User: The target is a porin family protein from Niabella.

Target: MYIKKLTLAIAAVMSTVMMNAQSGLGIQAGVNFANVAGKDVSGAKLKTGFQVGVNYDLKMSEEFSLQPGLNYLQNGLKATGTFGDNTSSELKLNLPFLQLPILFKYHPEVSDGNKVILAAGPYASYGIGKIKASSGNMSETEDWGNINDGGFKRFDAGVKLIIGYELRNGLSLNLNGDLGLTRAVEDVKAHYSAFGITLGYRFK

Starting nanobody, numbered sequentially: EVQLVESGGGQVETGGSLRLSCQASGSTSSINFWAWFRQRPGKEREFVATIWRILSFKTYGSSVKGRFTISRDNAKSTVYLQMNSLKPEDTAVYYCYAGYDDGGSWGQGTQVTVSS

Folding the sequences together gives this model.
Amino acid sequence: MYIKKLTLAIAAVMSTVMMNAQSGLGIQAGVNFANVAGKDVSGAKLKTGFQVGVNYDLKMSEEFSLQPGLNYLQNGLKATGTFGDNTSSELKLNLPFLQLPILFKYHPEVSDGNKVILAAGPYASYGIGKIKASSGNMSETEDWGNINDGGFKRFDAGVKLIIGYELRNGLSLNLNGDLGLTRAVEDVKAHYSAFGITLGYRFK
Amino acid sequence: EVQLVESGGGQVETGGSLRLSCQASGSTSSINFWAWFRQRPGKEREFVATIWRILSFKTYGSSVKGRFTISRDNAKSTVYLQMNSLKPEDTAVYYCYAGYDDGGSWGQGTQVTVSS
Repeated sequence: MYIKKLTLAIAAVMSTVMMNAQSGLGIQAGVNFANVAGKDVSGAKLKTGFQVGVNYDLKMSEEFSLQPGLNYLQNGLKATGTFGDNTSSELKLNLPFLQLPILFKYHPEVSDGNKVILAAGPYASYGIGKIKASSGNMSETEDWGNINDGGFKRFDAGVKLIIGYELRNGLSLNLNGDLGLTRAVEDVKAHYSAFGITLGYRFK
Repeated sequence: EVQLVESGGGQVETGGSLRLSCQASGSTSSINFWAWFRQRPGKEREFVATIWRILSFKTYGSSVKGRFTISRDNAKSTVYLQMNSLKPEDTAVYYCYAGYDDGGSWGQGTQVTVSS
């Protein structure tokens, strides 16, 4: 009894994926507001960066899809201080990541082919290139930390949430929230966090 | 509301080394970065080095880069300036500075004299 129901469910999912594989491609680009948050981090403030990526909607039903993706996003943080001449100084850290989210997406039609988007799921991210640090006119790059250096960890895993609105022509506006569940810095209770705003397009 | 006390100044011959210390007390959790400045005889106060709380990110003035190293000991609330390969031109009063979001605190200064 349960084996027959499971077999039918698997077959239904596989059939849906095959029928919609060609039309599921999407792209997005936007801004990213990143921080490192946690009990052991003080003085860190949001840093603005950008994000860009591709995704694919594997339709499961009229209103539900599984959406794997690949994103480039800039994590980071900002710190500020005042020099003795009362001028502000600012330290910005740019932490470039490649992110692989797998989201469960709910996208009911609400009017004339327009859809509300609600999505959630896990992601894994890997830091690429070098960390860029800038302060005023100065800019330097730093390597990602290892277990014994106390620097930023290259691996991040967590959860991603999206709320958005997709027009019938495939254009969308989305808000995302990303919360890292792994430590951002070795031996420190701190996690990567970000939220963002993207414009997306789904090819039809 | 942070108080800063410098130490380690003195006289040294050209090519020698000194280590300056700056111990902070009070509301030290509000400090976002520490810095060293110096005032050479007849000159305006000039930037020497900074160290940020975040990642211990460091910057140096061009005249000291490669010779001076700034570092921090969190447990002692102390910032150090290791000065190597000293030149007569490094003779100055060295000031510690702690920067906050909304202002900062200066130390009283310590004299460094590099003799020929």

Advisor: All structures and binding effects here are computed predictions, with no experimental measurements behind them.

User: Verdict on N32S, W52Y and R53K? Binder Asn32 hydrogen-bonds to target Thr80, Trp52 rests against target Ala79, Thr80, Ser89 and Leu91, and Arg53 grazes target Ser42.

Advisor: Predicted to be detrimental. The variant cannot be placed reliably on the target, so the cause is unclear.

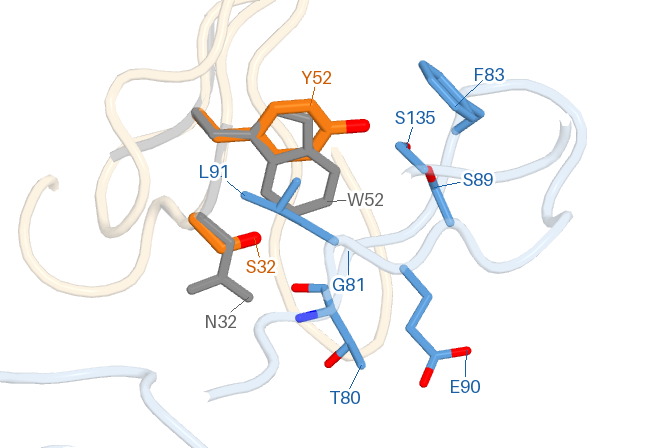
W52Y and N32S overlaid on the earlier pose near target Thr80 and Leu91, with old side chains gray, new ones orange and target residues blue. In every panel, a dashed line is a polar contact in that particular model; the text follows the consensus of the predictions, so the two can differ.

User: Thinking about Y100W, where the binder's backbone bonds to target Thr82. Worth it?

Advisor: Not for binding; no change is expected. Trp keeps those bonds, which probably don't depend on the ring.

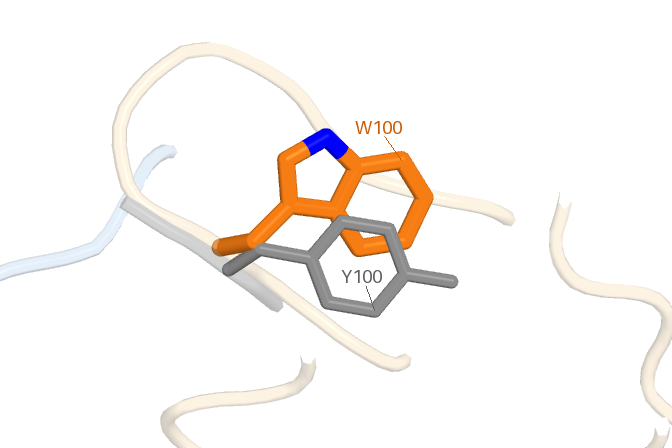
Y100W, with no target residue near enough to draw.

User: Binder Phe33 touches target Gly81, Thr82 and Phe83. Would F33L lose grip?

Advisor: No, its predicted grip stays the same. Leu still reaches target Gly81 and Phe83, so a smaller hydrophobic group seems sufficient.

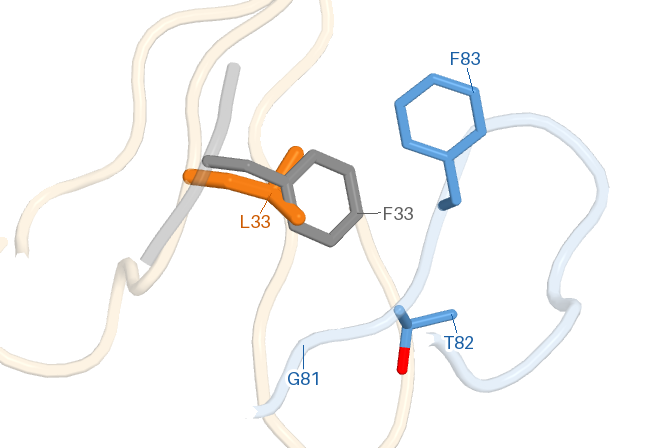
F33L beside target Gly81, Thr82 and Phe83.

User: Verdict on F33V, I54F and F57W? Besides Phe33's contacts, binder Ile54 touches target Leu77, and Phe57 target Leu91 and Ala133.

Advisor: Predicted to be highly beneficial, making this the baseline. The pose shifts. On the target, Val33 keeps Gly81 and Phe83, Phe54 meets Val41 and Phe152, and Trp57 extends to Ser134, Ser135 and Met138. Binder Ser29 also engages the target's Asp40–Ser42 loop. Broader hydrophobic coverage may explain it, though no swap is isolated.

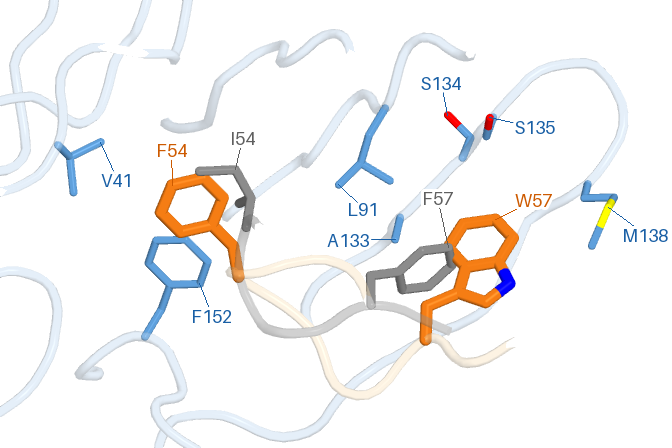
F57W and I54F near target Val41, Leu91, Met138 and Phe152.

User: Is W57L worth it, given Trp57's spread from target Leu91 to Met138?

Advisor: Not for binding, which is predicted to hold. Leu trades that patch for target Glu140, suggesting the large ring is dispensable.

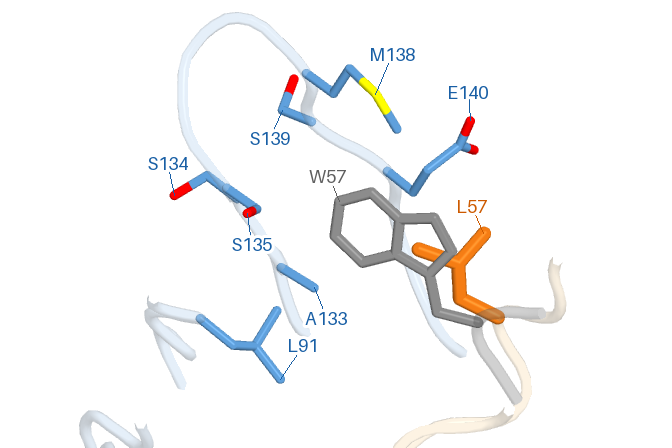
W57L near target Leu91, Met138 and Glu140.

User: Would S29G, N32T and G103K lose grip? Binder Ser29 holds target Asp40–Ser42, Asn32 bonds to the target backbone at Gly43 and Thr80, and Gly103 to target Thr82.

Advisor: Yes, its predicted grip loosens. Gly29 keeps only a backbone bond to target Ser42, Thr32 loses target Gly43, and Lys103 merely brushes target Thr82. The thinner hydrogen-bond network is a likely cause.

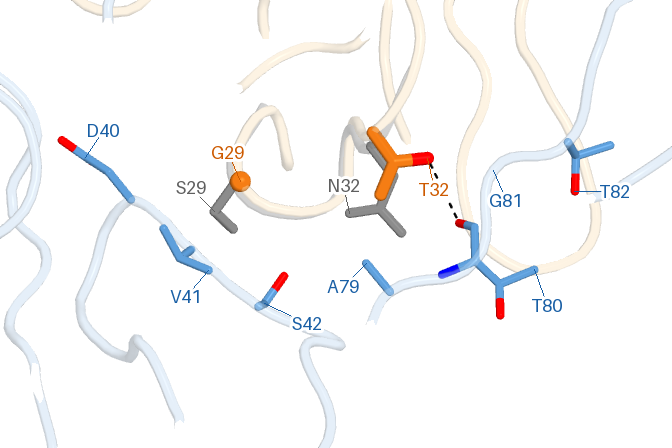
S29G and N32T near target Ser42 and Thr80.

User: Verdict on S56N and G103N? Binder Ser56 bonds to target Glu142, and Gly103 to target Thr82.

Advisor: Predicted to be beneficial, and both enter the baseline. Both backbones keep their bonds, while Asn56's side chain switches to target Asp149 and binder Ser29 gains a bond to target Gly43. These polar contacts may help, but neither swap can be credited alone.

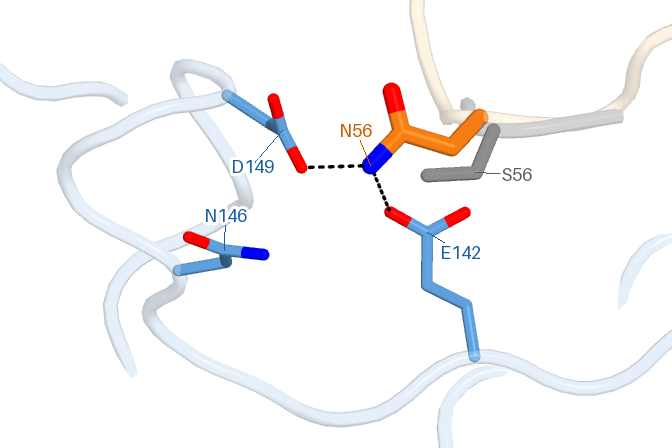
S56N near target Glu142 and Asp149.

User: Thinking about F54L and N56G. Binder Phe54 nestles among target Val41, Leu77, Ala79, Leu91 and Phe152, while Asn56 holds target Glu142 and Asp149. Worth it?

Advisor: Not for binding; little change is expected. Leu54 touches target Val41, Phe152 and Val188, and Gly56 has no stable partner. New contacts from binder Ser30 and Trp52 may compensate.

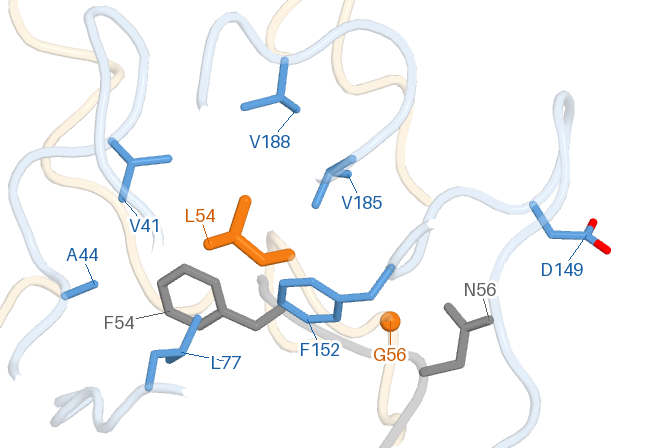
F54L and N56G near target Val41, Asp149 and Phe152.

User: Would A35W, T50F and D101T lose grip? Binder Ala35 grazes target Phe83, Thr50 leans on it, and Asp101 forms a salt bridge with target Lys45.

Advisor: Yes, its predicted grip loosens sharply, with no dependable pose. Crowding around target Phe83 or losing the charge pair could be responsible.

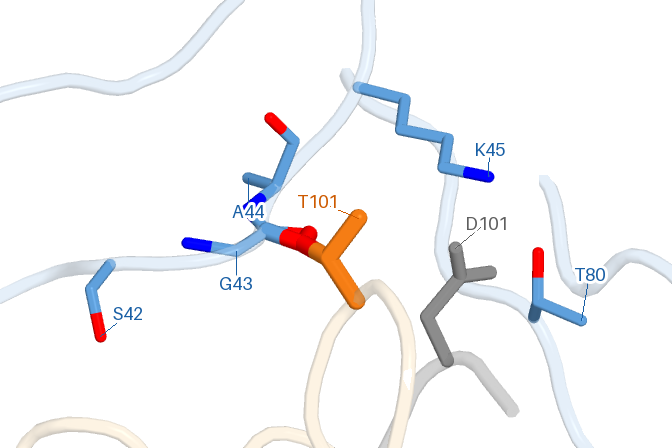
D101T near target Lys45 and Thr80.

User: Verdict on S29N, N32T and Y100L? Binder Ser29 and Asn32 bond to target Ser42, Gly43 and Thr80 between them, and Tyr100 to target Thr82.

Advisor: Predicted to be detrimental. Leu100 still holds target Thr82, but Asn29 bonds less to target Ser42, and neither it nor Thr32 holds target Gly43. That loop may need a closer fit.

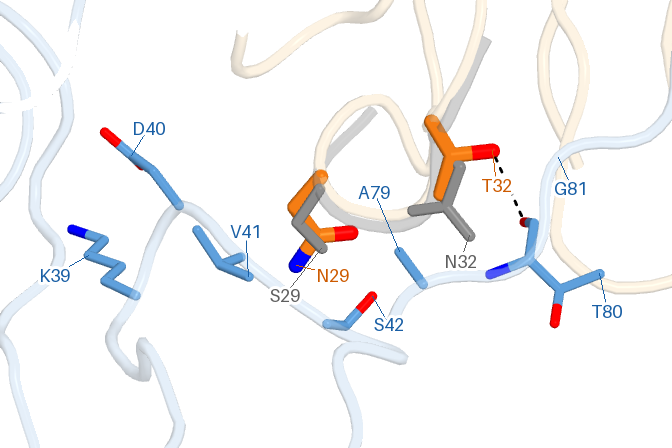
S29N and N32T near target Val41, Ser42 and Thr80.

User: Binder Gly104 only skims target Thr82. Is G104Y worth it?

Advisor: Probably not; binding is predicted to fall steeply. Tyr finds no lasting partner, and binder Ser29 and Asn32 both release target Gly43. Replacing flexible glycine with a bulky ring may distort CDR3 and disturb the pose.

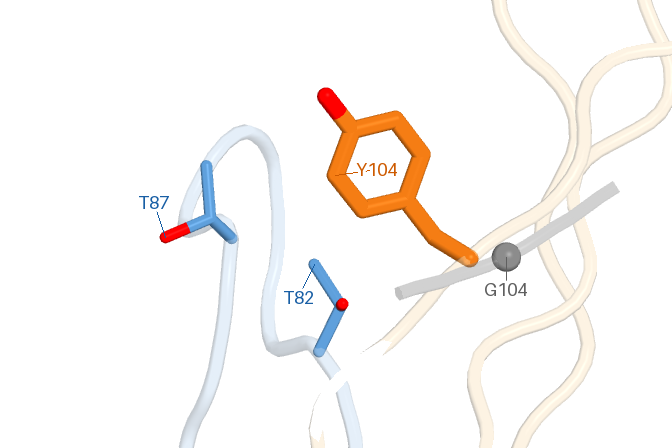
G104Y near target Thr82 and Thr87.

User: Binder Leu55 touches target Leu91, Leu93 and Glu142. Would L55I lose grip?

Advisor: No, its predicted grip tightens, and Ile55 joins the baseline. It keeps those neighbors and adds target Ala133. Branching nearer the backbone probably suits this largely hydrophobic strand surface.

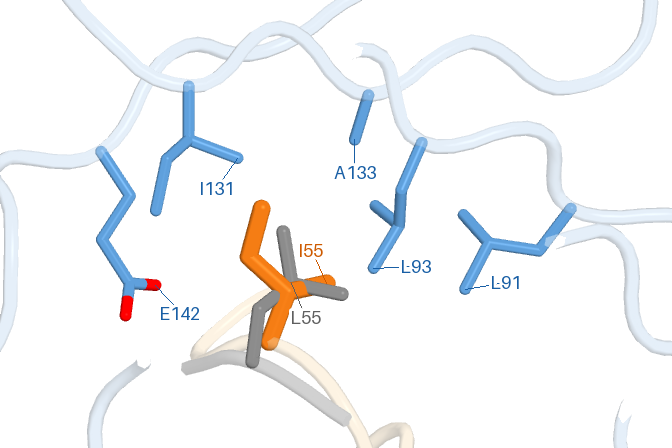
L55I among target Leu91, Leu93, Ala133 and Glu142.

User: Verdict on N56F? Binder Asn56 now just bonds to target Glu142 through its backbone.

Advisor: Predicted to be neutral. Phe keeps the bond and lies against target Glu142 and Gly150, apparently adding little.

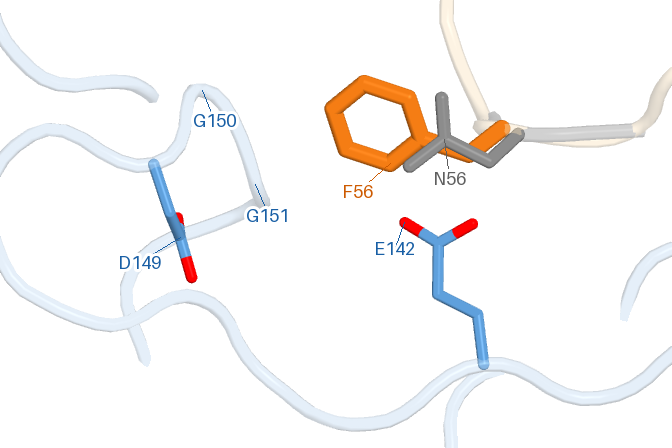
N56F near target Glu142 and Gly150.

User: Thinking about I55N, W57F and N103R. Binder Ile55 and Trp57 share target Leu91 and Ala133, and Asn103 bonds to target Thr82. Worth it?

Advisor: Probably not; binding is predicted to fall. Phe57 and Arg103 preserve their contacts, while Asn55 bonds to target Glu142 but loses target Ala133. A polar amide among the target's leucines is a plausible cost.

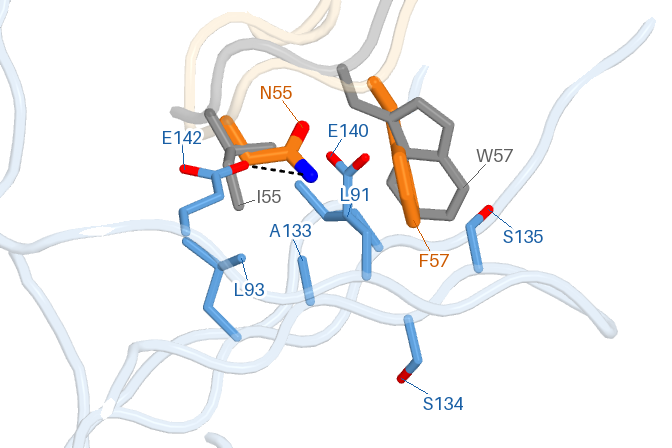
W57F and I55N near target Leu91, Ala133 and Glu142.

User: Would N32Q with I55N lose grip? Binder Asn32 bridges target Gly43 and Thr80, and Ile55 covers target Leu91, Leu93 and Ala133.

Advisor: Yes, its predicted grip loosens greatly. Gln32 bonds to target Ser42 instead, and Asn55 again loses target Ala133. Gln may be too long for the bridge, compounding the hydrophobic loss.

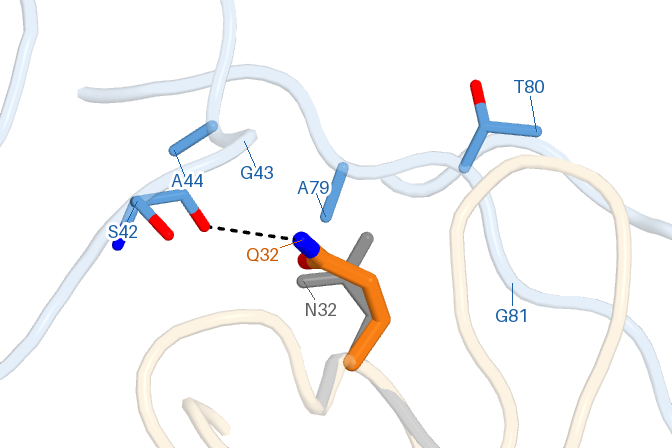
N32Q near target Ser42, Gly43 and Thr80.

User: Verdict on F54I, Y100R and D102N? Binder Phe54 fills the patch around target Leu77 and Phe152, Tyr100 bonds to target Thr82, and Asp102 grazes it.

Advisor: Predicted to be strongly detrimental. Ile54 retains only target Val41 and Phe152, Arg100 bonds less to target Thr82, and Asn102 stays marginal. Underfilling may contribute, but Leu54 was tolerated, so the added positive charge could matter too.

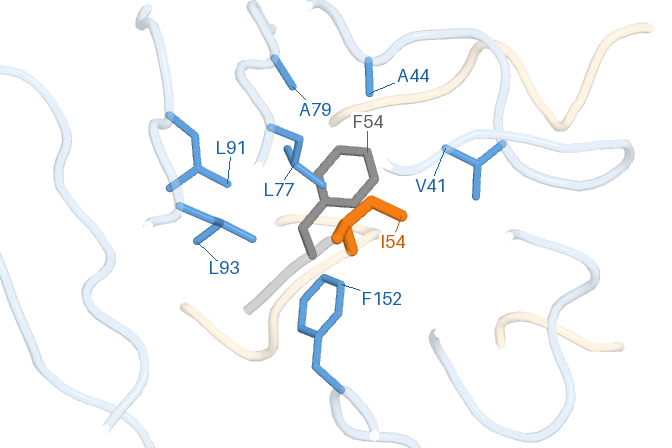
F54I near target Val41, Leu77 and Phe152.

User: What about F54W, Y100S and G104S? Binder Phe54 also touches target Ala44, Ala79 and Leu91, while Tyr100 and Gly104 sit by target Thr82. Worth it?

Advisor: Probably not; weaker binding is predicted. Trp54 gains target Leu93 but loses those three neighbors. Ser100 keeps a backbone bond, and Ser104 hardly reaches the target. Either the larger ring or the altered CDR3 may fit poorly.

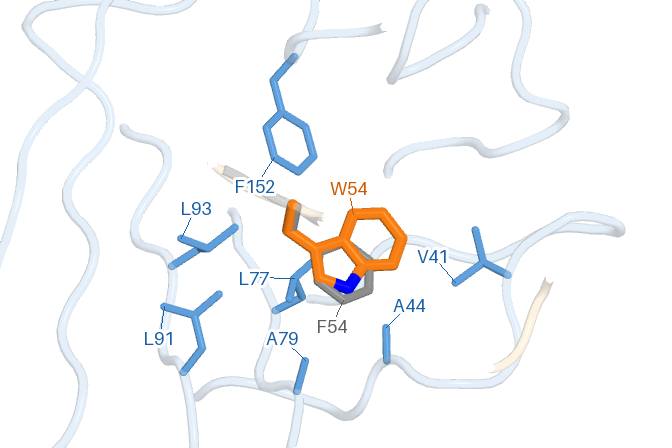
F54W near target Leu77, Leu93 and Phe152.

User: Which design comes out best, and what does this target want?

Advisor: The best carries F33V, I54F, L55I, S56N, F57W and G103N, and is predicted to bind far better than the start, with a confidently modelled interface.

Final sequence: EVQLVESGGGQVETGGSLRLSCQASGSTSSINVWAWFRQRPGKEREFVATIWRFINWKTYGSSVKGRFTISRDNAKSTVYLQMNSLKPEDTAVYYCYAGYDDNGSWGQGTQVTVSS

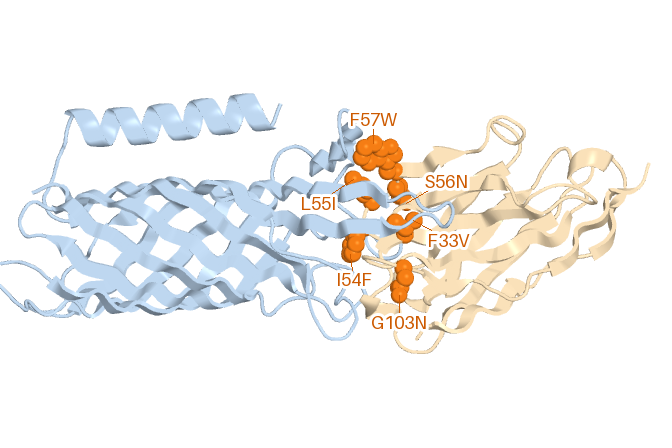
The final complex, with target pale blue, binder pale orange and changed side chains as orange spheres.

The predictions favor a hydrophobic CDR2: binder Trp52 by target Leu91, Phe or Leu at 54 against target Val41 and Phe152, and Ile55 over target Leu91, Leu93 and Ala133. Binder position 57 accepts Trp or Leu, 56 is permissive, and a modest hydrophobic residue at 33 suffices beside target Phe83.

They also favor small polar anchors, with binder Ser29 and Asn32 holding target Ser42, Gly43 and Thr80. CDR3 bonds to target Thr82 through its backbone and pairs Asp101 with target Lys45.

The clearest thing to avoid is bulk at binder position 104. Replacing Asn32, making 55 polar, enlarging 35 and 50, removing Asp101 and adding positive charge to CDR3 also look unfavorable, though each appears only alongside other swaps.